# Editing a nanobody against the methyltransferase RsmD

An aspartate on a target loop stands out at this site, where the starting nanobody meets it with hydrogen bonds, side-chain packing and a salt bridge. The target is RsmD, the 16S rRNA (guanine(966)-N(2))-methyltransferase from Verrucomicrobiae.

Target sequence: MRVITGLAGGQPLKVPRSLTRPTTDRVREAVFSSLGDLVSGARVLDLYAGSGALGIESLSRGAASVLFVEESTTACRIIEENLLSTRLAGGMVRPGRVSQILRSLPSSPGFDLIFADPPYARGPEEREELKTLLETPTLPTLLRPGGCFVLESWSKSRLPPAPVWHSLRERRYGETLVTYLALAKDQVPGEGDSSDSP

Starting nanobody: ELQLVESGGGLVQAGGSLTVSCAASGFPIGNSIMGWSRQAPGKERELVAGINPLILIYYADTVKGRFTISRDNAKNTLYLQMNSLKPEDTAMYYCARLRGGDLTDVRNIMYWGQGTQVTVSG

Predicted complex (target, then binder):
């Protein structure tokens, strides 16, 4: 696993040995290609951060800051080692369970990007776990106007309905589904992307 | 060389419609946060519409329901269709490229074009 582009492009990243499904370079490249300018100058929240690959890629591409939330002490250490080895500024590791940390975070100034790659087991129960995450009352309060919540899940899942969230885009990469969510209150009907580019 | 070139401004009667265009060169607008700002005489610049790479769209309350932002990625061109125009819409309209964050904050404008004048009489 490596940083794909930016200030630390090409540098190797350490991955926790206990994780069996790290996000691939292919999926990360596709996510950041979709985000484009949204990353530069962004305040980023990296939930279930793992190795920190998404947050570190954000910093490498010019994000202003990343808060990494990770429960595993071993994974938190790996994120800190990766931040040191890449020499990227603006990262802070917050050890703890996502549900508890979300209740403690202030809604101001908020975040422009939120990533979540939760370690939910693949299968029929994932839908209920996704529903619980999506219905977390504090989560929409953490996203600034015009921000994006990028959620990774199992590719055979259908996301449960969640009235607070609007899906801007969904993409499948092997067994991974990536969903790009915005606050429903921020979406205005009648936008016109008149091109249907592949 | 990065350029934003606005066109399509002019004089229009109150209640009328007008579309302004912005031809961008040197970068792909499909990966960019793009917007329209305006500045009336004696007033501060304001963002009236924005669109991001994931097609999240913002409108200022003063234009919501009347203005429509759109883009054509193949032509690298941004549009603002303005309907039900009012004398208060009279301003220089600027195409802008924004950095990430709040689409309502003019301080996020990275650069803009020379503008196109829209004048609403009546």
């Amino acid at each position: 696993m490596r940083v794909i582009t930016g200030l630390a492009g090409g540098q190797p990243l350490k991955v926790p040995r206990s994780l069996t499904r790290p996000t691939t370079d292919r999926v990360r490249e596709a996510v950041f290609s979709s985000l484009g300018d949204l990353v530069s100058g962004a305040r980023v929240l990296d939930l279930y951060a793992g190795s920190g690959a998404l947050g570190i890629e954000s910093l490498s591409r010019g994000a202003a800051s990343v808060l990494f939330v990770e429960e595993s002490t071993t994974a938190c250490r790996i994120i800190e080692e990766n931040l040191l080895s890449t020499r990227l500024a603006g990262g802070m590791v917050r050890p703890g369970r996502v549900s508890q940390i979300l209740r403690s975070l202030p809604s101001s100034p908020g975040f422009d990007l939120i990533f979540a790659d939760p370690p939910y087991a693949r299968g029929p129960e994932e839908r209920e776990e996704l529903k619980t995450l999506l219905e977390t009352p504090t989560l929409p309060t953490l996203l600034r106007p015009g921000g994006c919540f990028v959620l990774e899940s199992w590719s055979k899942s259908r996301l449960p309905p969640a009235p607070v969230w609007h899906s801007l885009r969904e993409r499948r990469y092997g067994e991974t589904l990536v969903t790009y969510l915005a606050l429903a209150k921020d979406q205005v009907p009648g936008e016109g992307d008149s091109s249907d580019s592949p | 060389e990065l350029q934003l070139v606005e066109s399509g401004g002019g004089l229009v009667q109150a209640g009328g419609s007008l579309t302004v265009s912005c031809a961008a060169s040197g970068f792909p607008i499909g990966n960019s946060i793009m917007g329209w700002s305006r500045q009336a005489p004696g007033k501060e610049r304001e963002l009236v519409a924005g669109i991001n790479p994931l097609i999240l769209i913002y409108y200022a309350d003063t234009v919501k329901g009347r203005f429509t932002i759109s883009r054509d990625n193949a032509k690298n061109t941004l549009y603002l269709q303005m309907n039900s125009l009012k004398p208060e819409d009279t301003a220089m309209y600027y195409c802008a490229r924004l950095r990430g964050g709040d689409l309502t904050d003019v301080r996020n404008i990275m650069y803009w074009g020379q503008g196109t004048q829209v004048t609403v009489s009546g």

All structures and binding effects here are computed rather than measured, and may be mistaken. Numbering runs sequentially along each chain, not by an antibody scheme. Each step edits the working design, meaning the best binder so far.

## 1. p.Arg99Trp

Q: Binder Arg99, in CDR3, grazes target Ser40. Should I prioritize p.Arg99Trp?

A: No, predicted binding falls, so arginine stays. The variant has no reliable pose to inspect, but a bulky aromatic ring may suit this polar edge less than a flexible, charged chain.

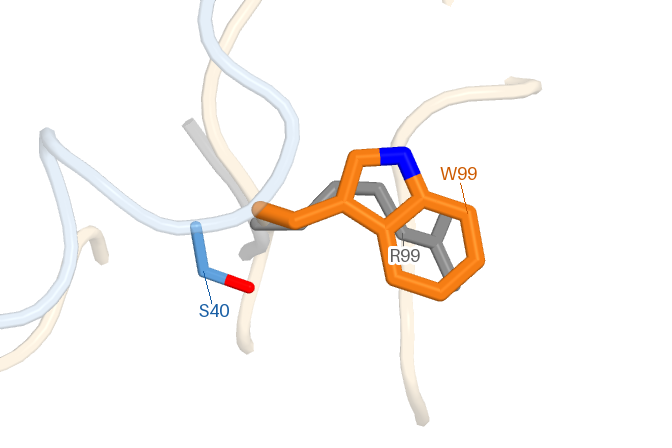
The p.Arg99Trp edit beside target Ser40, with the old side chain gray, the new one orange and target residues blue. The close-ups each come from a single predicted structure, whose polar contacts are dashed; the text counts only contacts that most of the models share.

## 2. p.Leu56Glu

Q: Binder Leu56, in CDR2, rests against target Gly146, Leu168, Ala182, Asp186 and Gln187. What affinity change is expected from p.Leu56Glu?

A: A predicted decrease, so leucine stays. The pose is uncertain, though a carboxylate would probably be ill suited to nonpolar neighbours and a nearby aspartate.

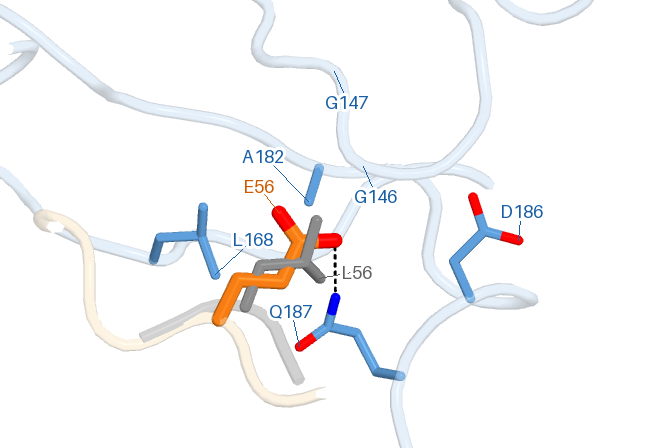
The p.Leu56Glu edit with target Gly146, Leu168, Ala182, Asp186 and Gln187.

## 3. p.Asp102His

Q: Binder Asp102, in CDR3, lightly touches target Asp112, Arg144 and Pro145. Should I worry about p.Asp102His?

A: Yes, binding is predicted to worsen, and the edit is dropped. No dependable pose emerges. Removing the negative charge may cost a loose attraction to target Arg144.

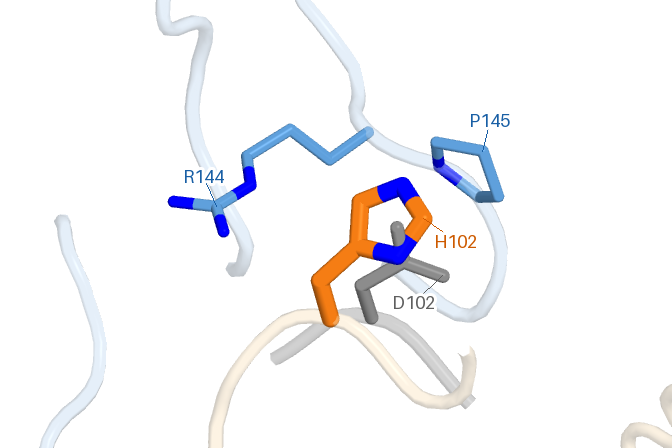
The p.Asp102His edit with target Arg144 and Pro145.

## 4. p.Arg97Tyr

Q: Binder Arg97, in CDR3, forms a salt bridge with target Asp37. What does p.Arg97Tyr do to affinity?

A: It lowers predicted affinity, so arginine remains. The variant cannot be placed with confidence, but the likely cost is the charge pair, which neutral tyrosine cannot supply.

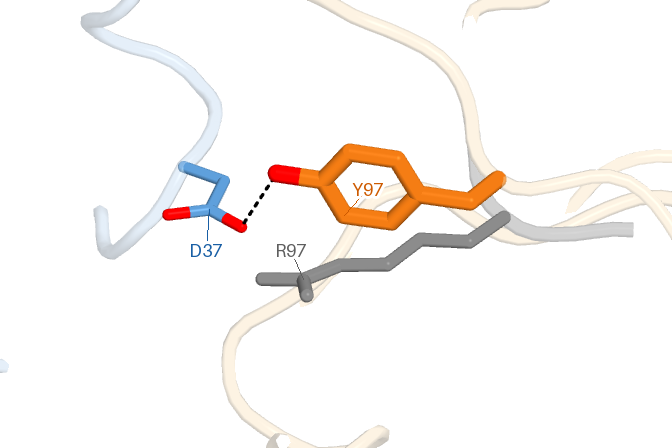
The p.Arg97Tyr edit with target Asp37.

## 5. p.Ile55Gly

Q: Binder Ile55, in CDR2, just reaches target Gln187. Does p.Ile55Gly deserve priority?

A: Yes, predicted binding rises, and the edit joins the working design. Glycine only brushes target Gly192 and Ser195, so contacts do not explain the gain. Its backbone freedom may help the loop turn between the two flanking leucines.

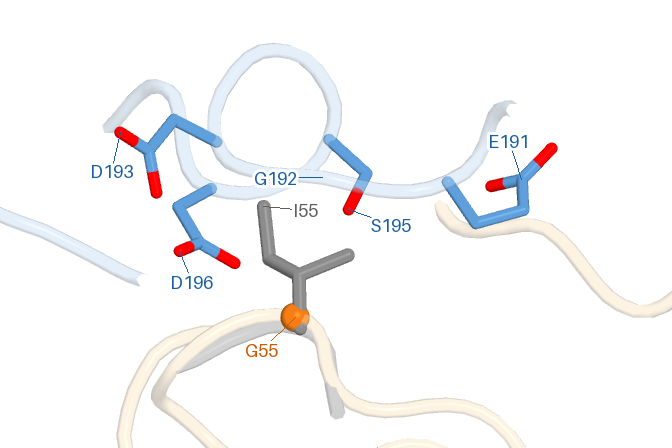
The p.Ile55Gly edit with target Glu191, Gly192 and Ser195.

## 6. p.Ser32Asn

Q: Binder Ser32, in CDR1, makes faint contact with target Asp37. How is affinity expected to change with p.Ser32Asn?

A: A large decrease is predicted, and serine stays. Without a trustworthy pose, the cause is unclear. Asparagine's amide might disturb the neighbouring backbone hydrogen bonds to target Asp37.

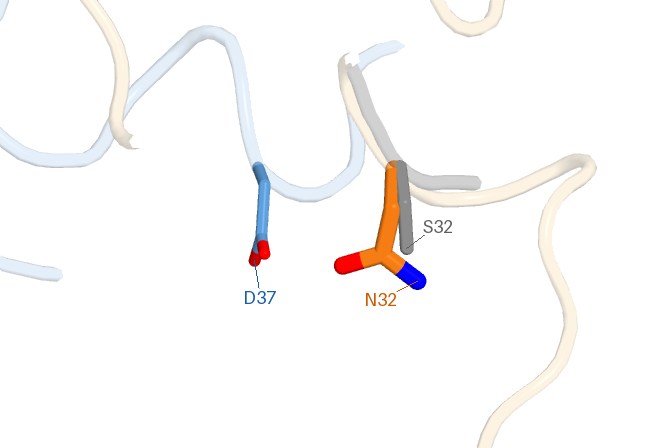
The p.Ser32Asn edit with target Asp37.

## 7. p.Tyr58Gln

Q: Binder Tyr58, in CDR2, has no consistent contact with the target. Is p.Tyr58Gln cause for concern?

A: No, it is predicted to enhance binding and is carried forward. Glutamine skims target Gly146 and Asp186, while binder Gly100 loses its backbone hydrogen bond with target Ser40. These contacts hardly explain the gain, though a slimmer polar chain may fit this rim better.

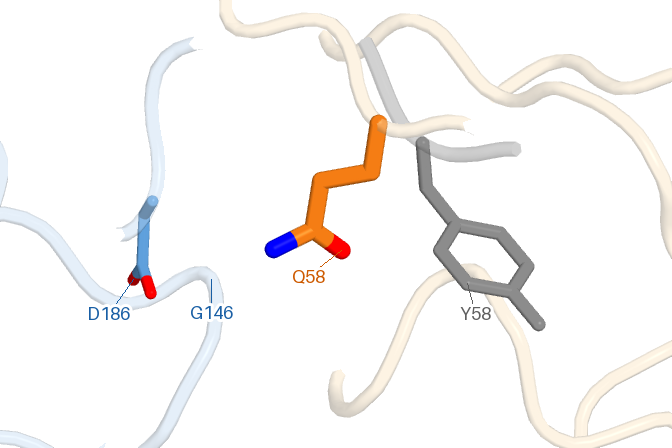
The p.Tyr58Gln edit with target Gly146 and Asp186.

## 8. p.Leu54Lys

Q: Binder Leu54, in CDR2, nestles among target Ser34, Leu38, Cys148, Leu168, Arg169 and Tyr180. What does p.Leu54Lys do to affinity?

A: It sharply lowers predicted affinity, so leucine stays. No convincing pose is found. Burying a positive charge in this largely hydrophobic pocket, beside target Arg169, is probably costly.

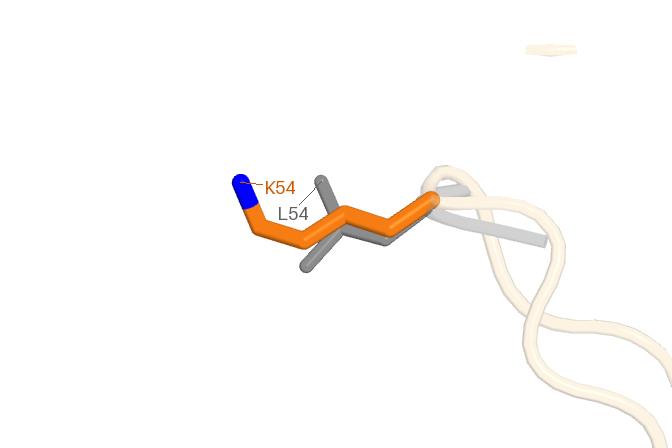
The p.Leu54Lys edit, with the old binder laid onto the new pose.

## 9. p.Gly101Ala

Q: Binder Gly101, in CDR3, grazes target Pro145. Should p.Gly101Ala be a priority?

A: There is no particular reason, as predicted binding is about the same, and glycine stays. Alanine leans on target Gly146, and binder Leu56 picks up contact with target Ala182. A methyl group seems to fit without adding much.

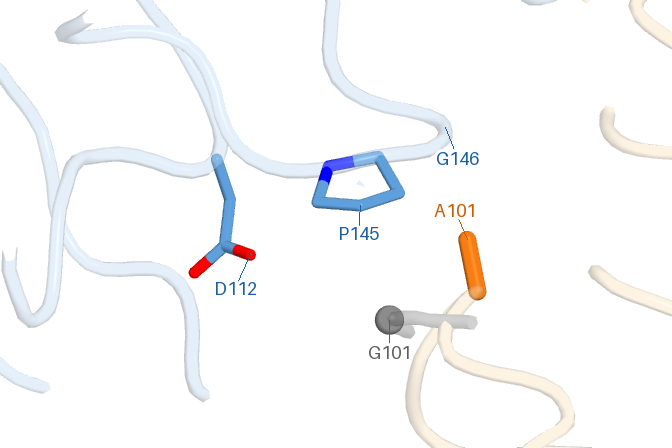
The p.Gly101Ala edit with target Asp112, Pro145 and Gly146.

## 10. p.Leu54Met

Q: Binder Leu54 fills the target pocket that includes Leu38, Cys148, Leu168 and Tyr180. What change is expected from p.Leu54Met?

A: A decrease in predicted affinity, so leucine remains. Methionine still meets target Ser34, Leu168, Arg169 and Tyr180 but misses Leu38 and Cys148, and binder Leu56 slips off target Gln187. The pocket appears to favor leucine's branched shape as well as its hydrophobicity.

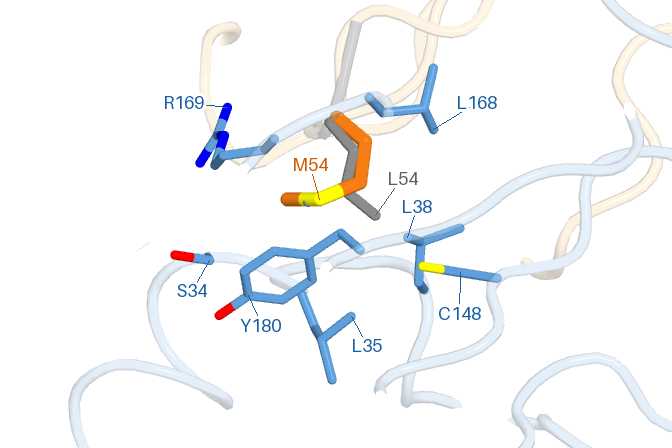
The p.Leu54Met edit with target Ser34, Leu38, Cys148, Leu168, Arg169 and Tyr180.

## 11. p.Gly100Arg

Q: Binder Gly100, in CDR3, now has no stable target contact. Should I be worried about p.Gly100Arg?

A: No, predicted binding improves, and the edit enters the working design. Arginine lies against target Leu38, Gly41, Ala42 and Asp112, hydrogen-bonds to the backbone of target Ser40 and Gly41, and forms a salt bridge with that same Asp112.

Elsewhere, binder Gln58 gains a hydrogen bond to the backbone of target Asp186, while binder Ile33 loses its backbone bond to target Asp37. Arginine probably helps because its long stem packs while its charged tip reaches backbone oxygens and an acid.

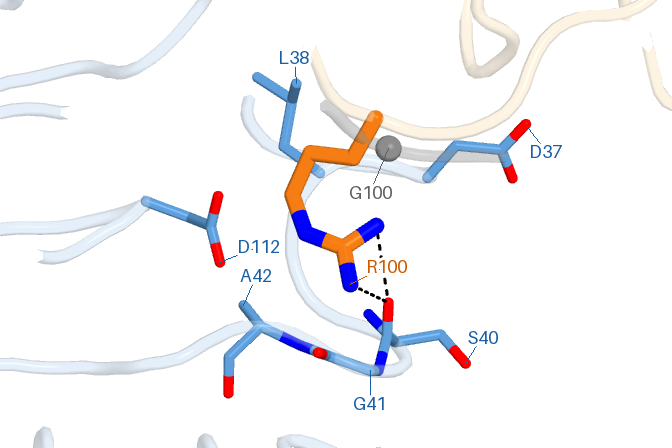
The p.Gly100Arg edit with target Leu38, Ser40, Gly41, Ala42 and Asp112.

## 12. p.Leu56Ser

Q: Binder Leu56 now sits against target Gly146, Leu168, Asp186 and Gln187. What does p.Leu56Ser do to affinity?

A: It lowers computed affinity and is set aside. Serine keeps contact with target Leu168 and hydrogen-bonds to target Gln187. Binder Ile33 regains its bond to target Asp37, but binder Gln58 loses its bond to target Asp186. Together with the glutamate result, this suggests nonpolar bulk matters here.

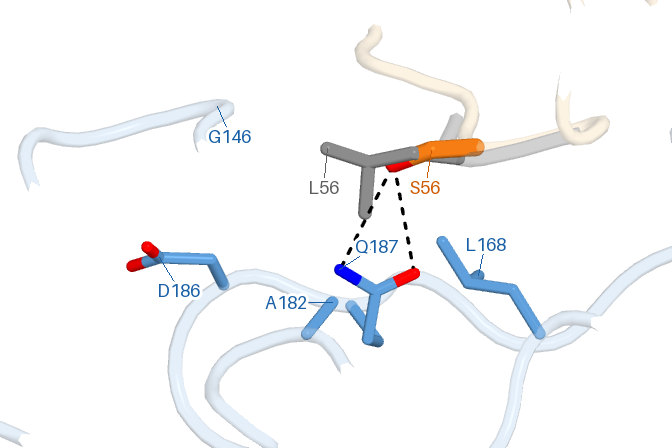
The p.Leu56Ser edit with target Gly146, Leu168, Asp186 and Gln187.

## 13. p.Ser32Ile

Q: Binder Ser32 only brushes target Asp37. Should I prioritize p.Ser32Ile?

A: Not especially, since predicted binding hardly moves, and serine stays. Isoleucine presses on target Asp37, and binder Leu54 gains target Leu35. However, binder Ile33, Pro53 and Arg100 lose packing against target Asp37, Leu35 and Leu38, respectively. The changes may cancel, and size alone seems not to explain the asparagine result.

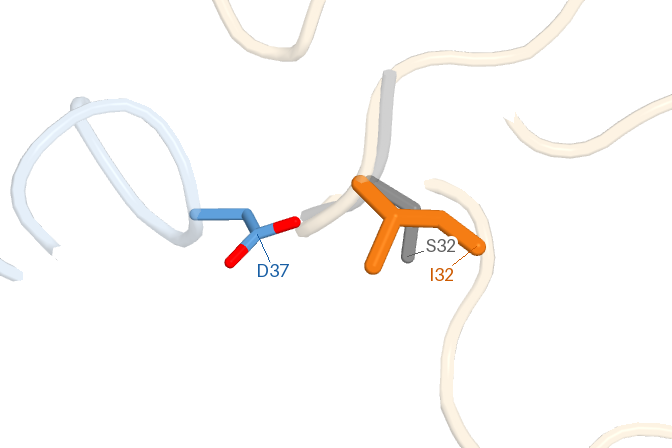
The p.Ser32Ile edit with target Asp37.

## 14. p.Tyr59Phe

Q: Binder Tyr59, in CDR2, rests on target Val188. What affinity change is expected from p.Tyr59Phe?

A: None to speak of is predicted, so tyrosine stays. Phenylalanine makes no lasting contact, while binder Ile57 gains a backbone hydrogen bond to target Gln187. The hydroxyl may matter little, or the new bond may compensate.

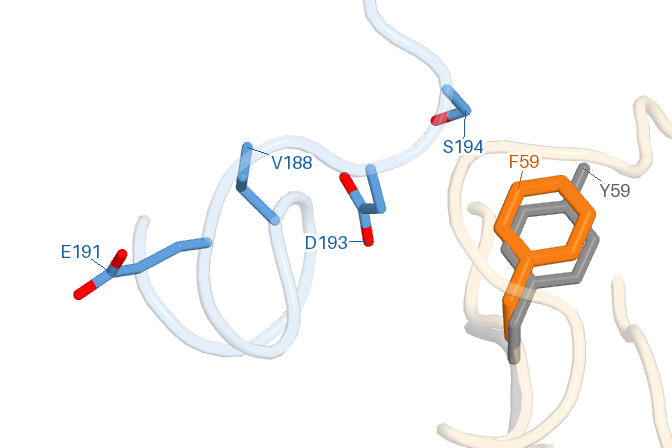
The p.Tyr59Phe edit with target Val188, Glu191, Asp193 and Ser194.

## 15. p.Gly101Val

Q: Binder Gly101 lightly touches target Pro145 and Gly146. Is p.Gly101Val something to worry about?

A: Yes, predicted binding weakens, so glycine remains. Valine finds no steady partner. Although binder Ile33 recovers its bond to target Asp37, binder Arg100 loses packing against target Leu38 and Gly41 and its bond to target Ser40, and nears the like-charged target Arg144. Unlike alanine, branched valine may push its neighbour out of place.

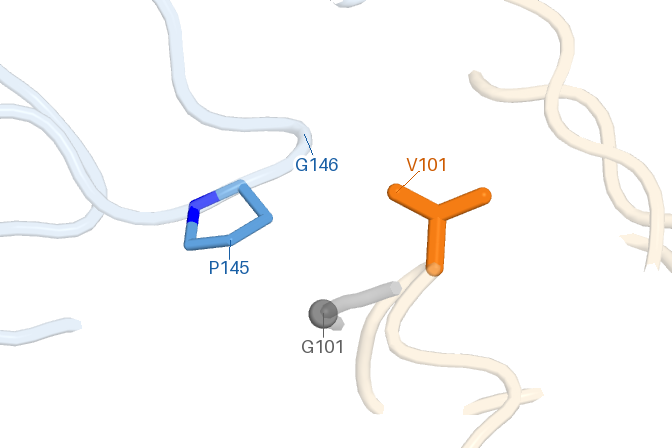
The p.Gly101Val edit with target Pro145 and Gly146.

## 16. p.Arg100Tyr

Q: Binder Arg100 engages the target loop around Ser40 and pairs with target Asp112. What does p.Arg100Tyr do to affinity?

A: It greatly lowers predicted affinity, so arginine stays. Tyrosine holds no steady contact, and binder Gln58 loses its bond to target Asp186. Binder Ile33 regains its bond to target Asp37, and binder framework residue Arg71 forms a salt bridge with target Asp196. Neither apparently makes up for the lost charge pair and hydrogen bonds.

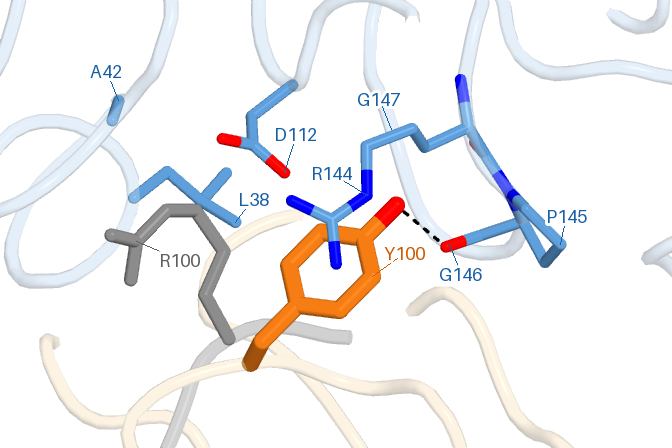
The p.Arg100Tyr edit with target Leu38, Ala42, Asp112 and Arg144.

## 17. p.Asn52Trp

Q: Binder Asn52, in CDR2, lies against target Leu38. Is p.Asn52Trp worth prioritizing?

A: No, predicted binding falls steeply, and asparagine stays. Tryptophan still touches target Leu38, and binder Ile33 regains its bond to target Asp37. But binder Pro53 loses its backbone hydrogen bond to target Arg169, and binder Leu54 parts from target Ser34 and Leu38. The large ring probably levers CDR2 partly out of the pocket.

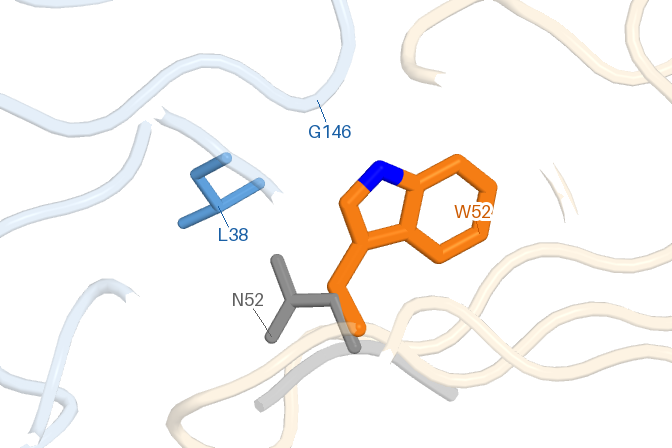
The p.Asn52Trp edit with target Leu38 and Gly146.

## The resulting design

The best design carries p.Ile55Gly+p.Tyr58Gln+p.Gly100Arg. It is predicted to bind far better than the start, with a confidently modelled interface.

Final sequence: ELQLVESGGGLVQAGGSLTVSCAASGFPIGNSIMGWSRQAPGKERELVAGINPLGLIQYADTVKGRFTISRDNAKNTLYLQMNSLKPEDTAMYYCARLRRGDLTDVRNIMYWGQGTQVTVSG

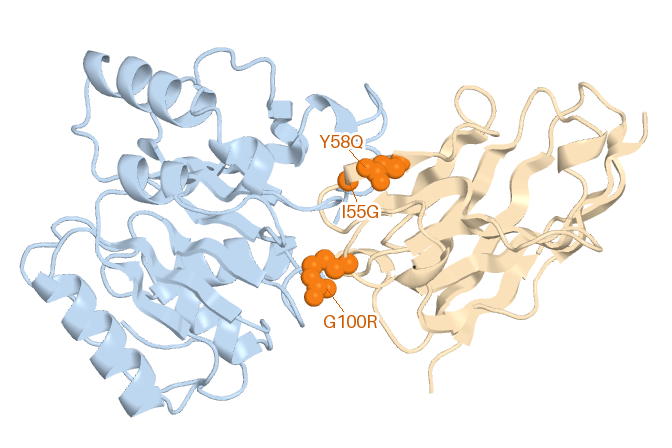
The whole final complex, with the target pale blue, the binder pale orange and side chains that differ from the start as orange spheres.

## What this target wants

The predictions favor branched, nonpolar leucines at binder positions 54 and 56, both meeting target Leu168. They also favor two binder arginines: Arg97 for target Asp37, and Arg100 for target Asp112 and the nearby loop backbone. Around these anchors, the binder fares better with glycine at 55 and glutamine at 58, and tolerates isoleucine at 32, phenylalanine at 59 and alanine at 101.

In the binder, the predictions argue against lysine or even methionine at 54, polar replacements at 56, aromatic replacements at 97, 99, 100 or 102, and asparagine at 32. They also disfavor bulk that may dislodge a nearby anchor, such as tryptophan at 52 or valine at 101.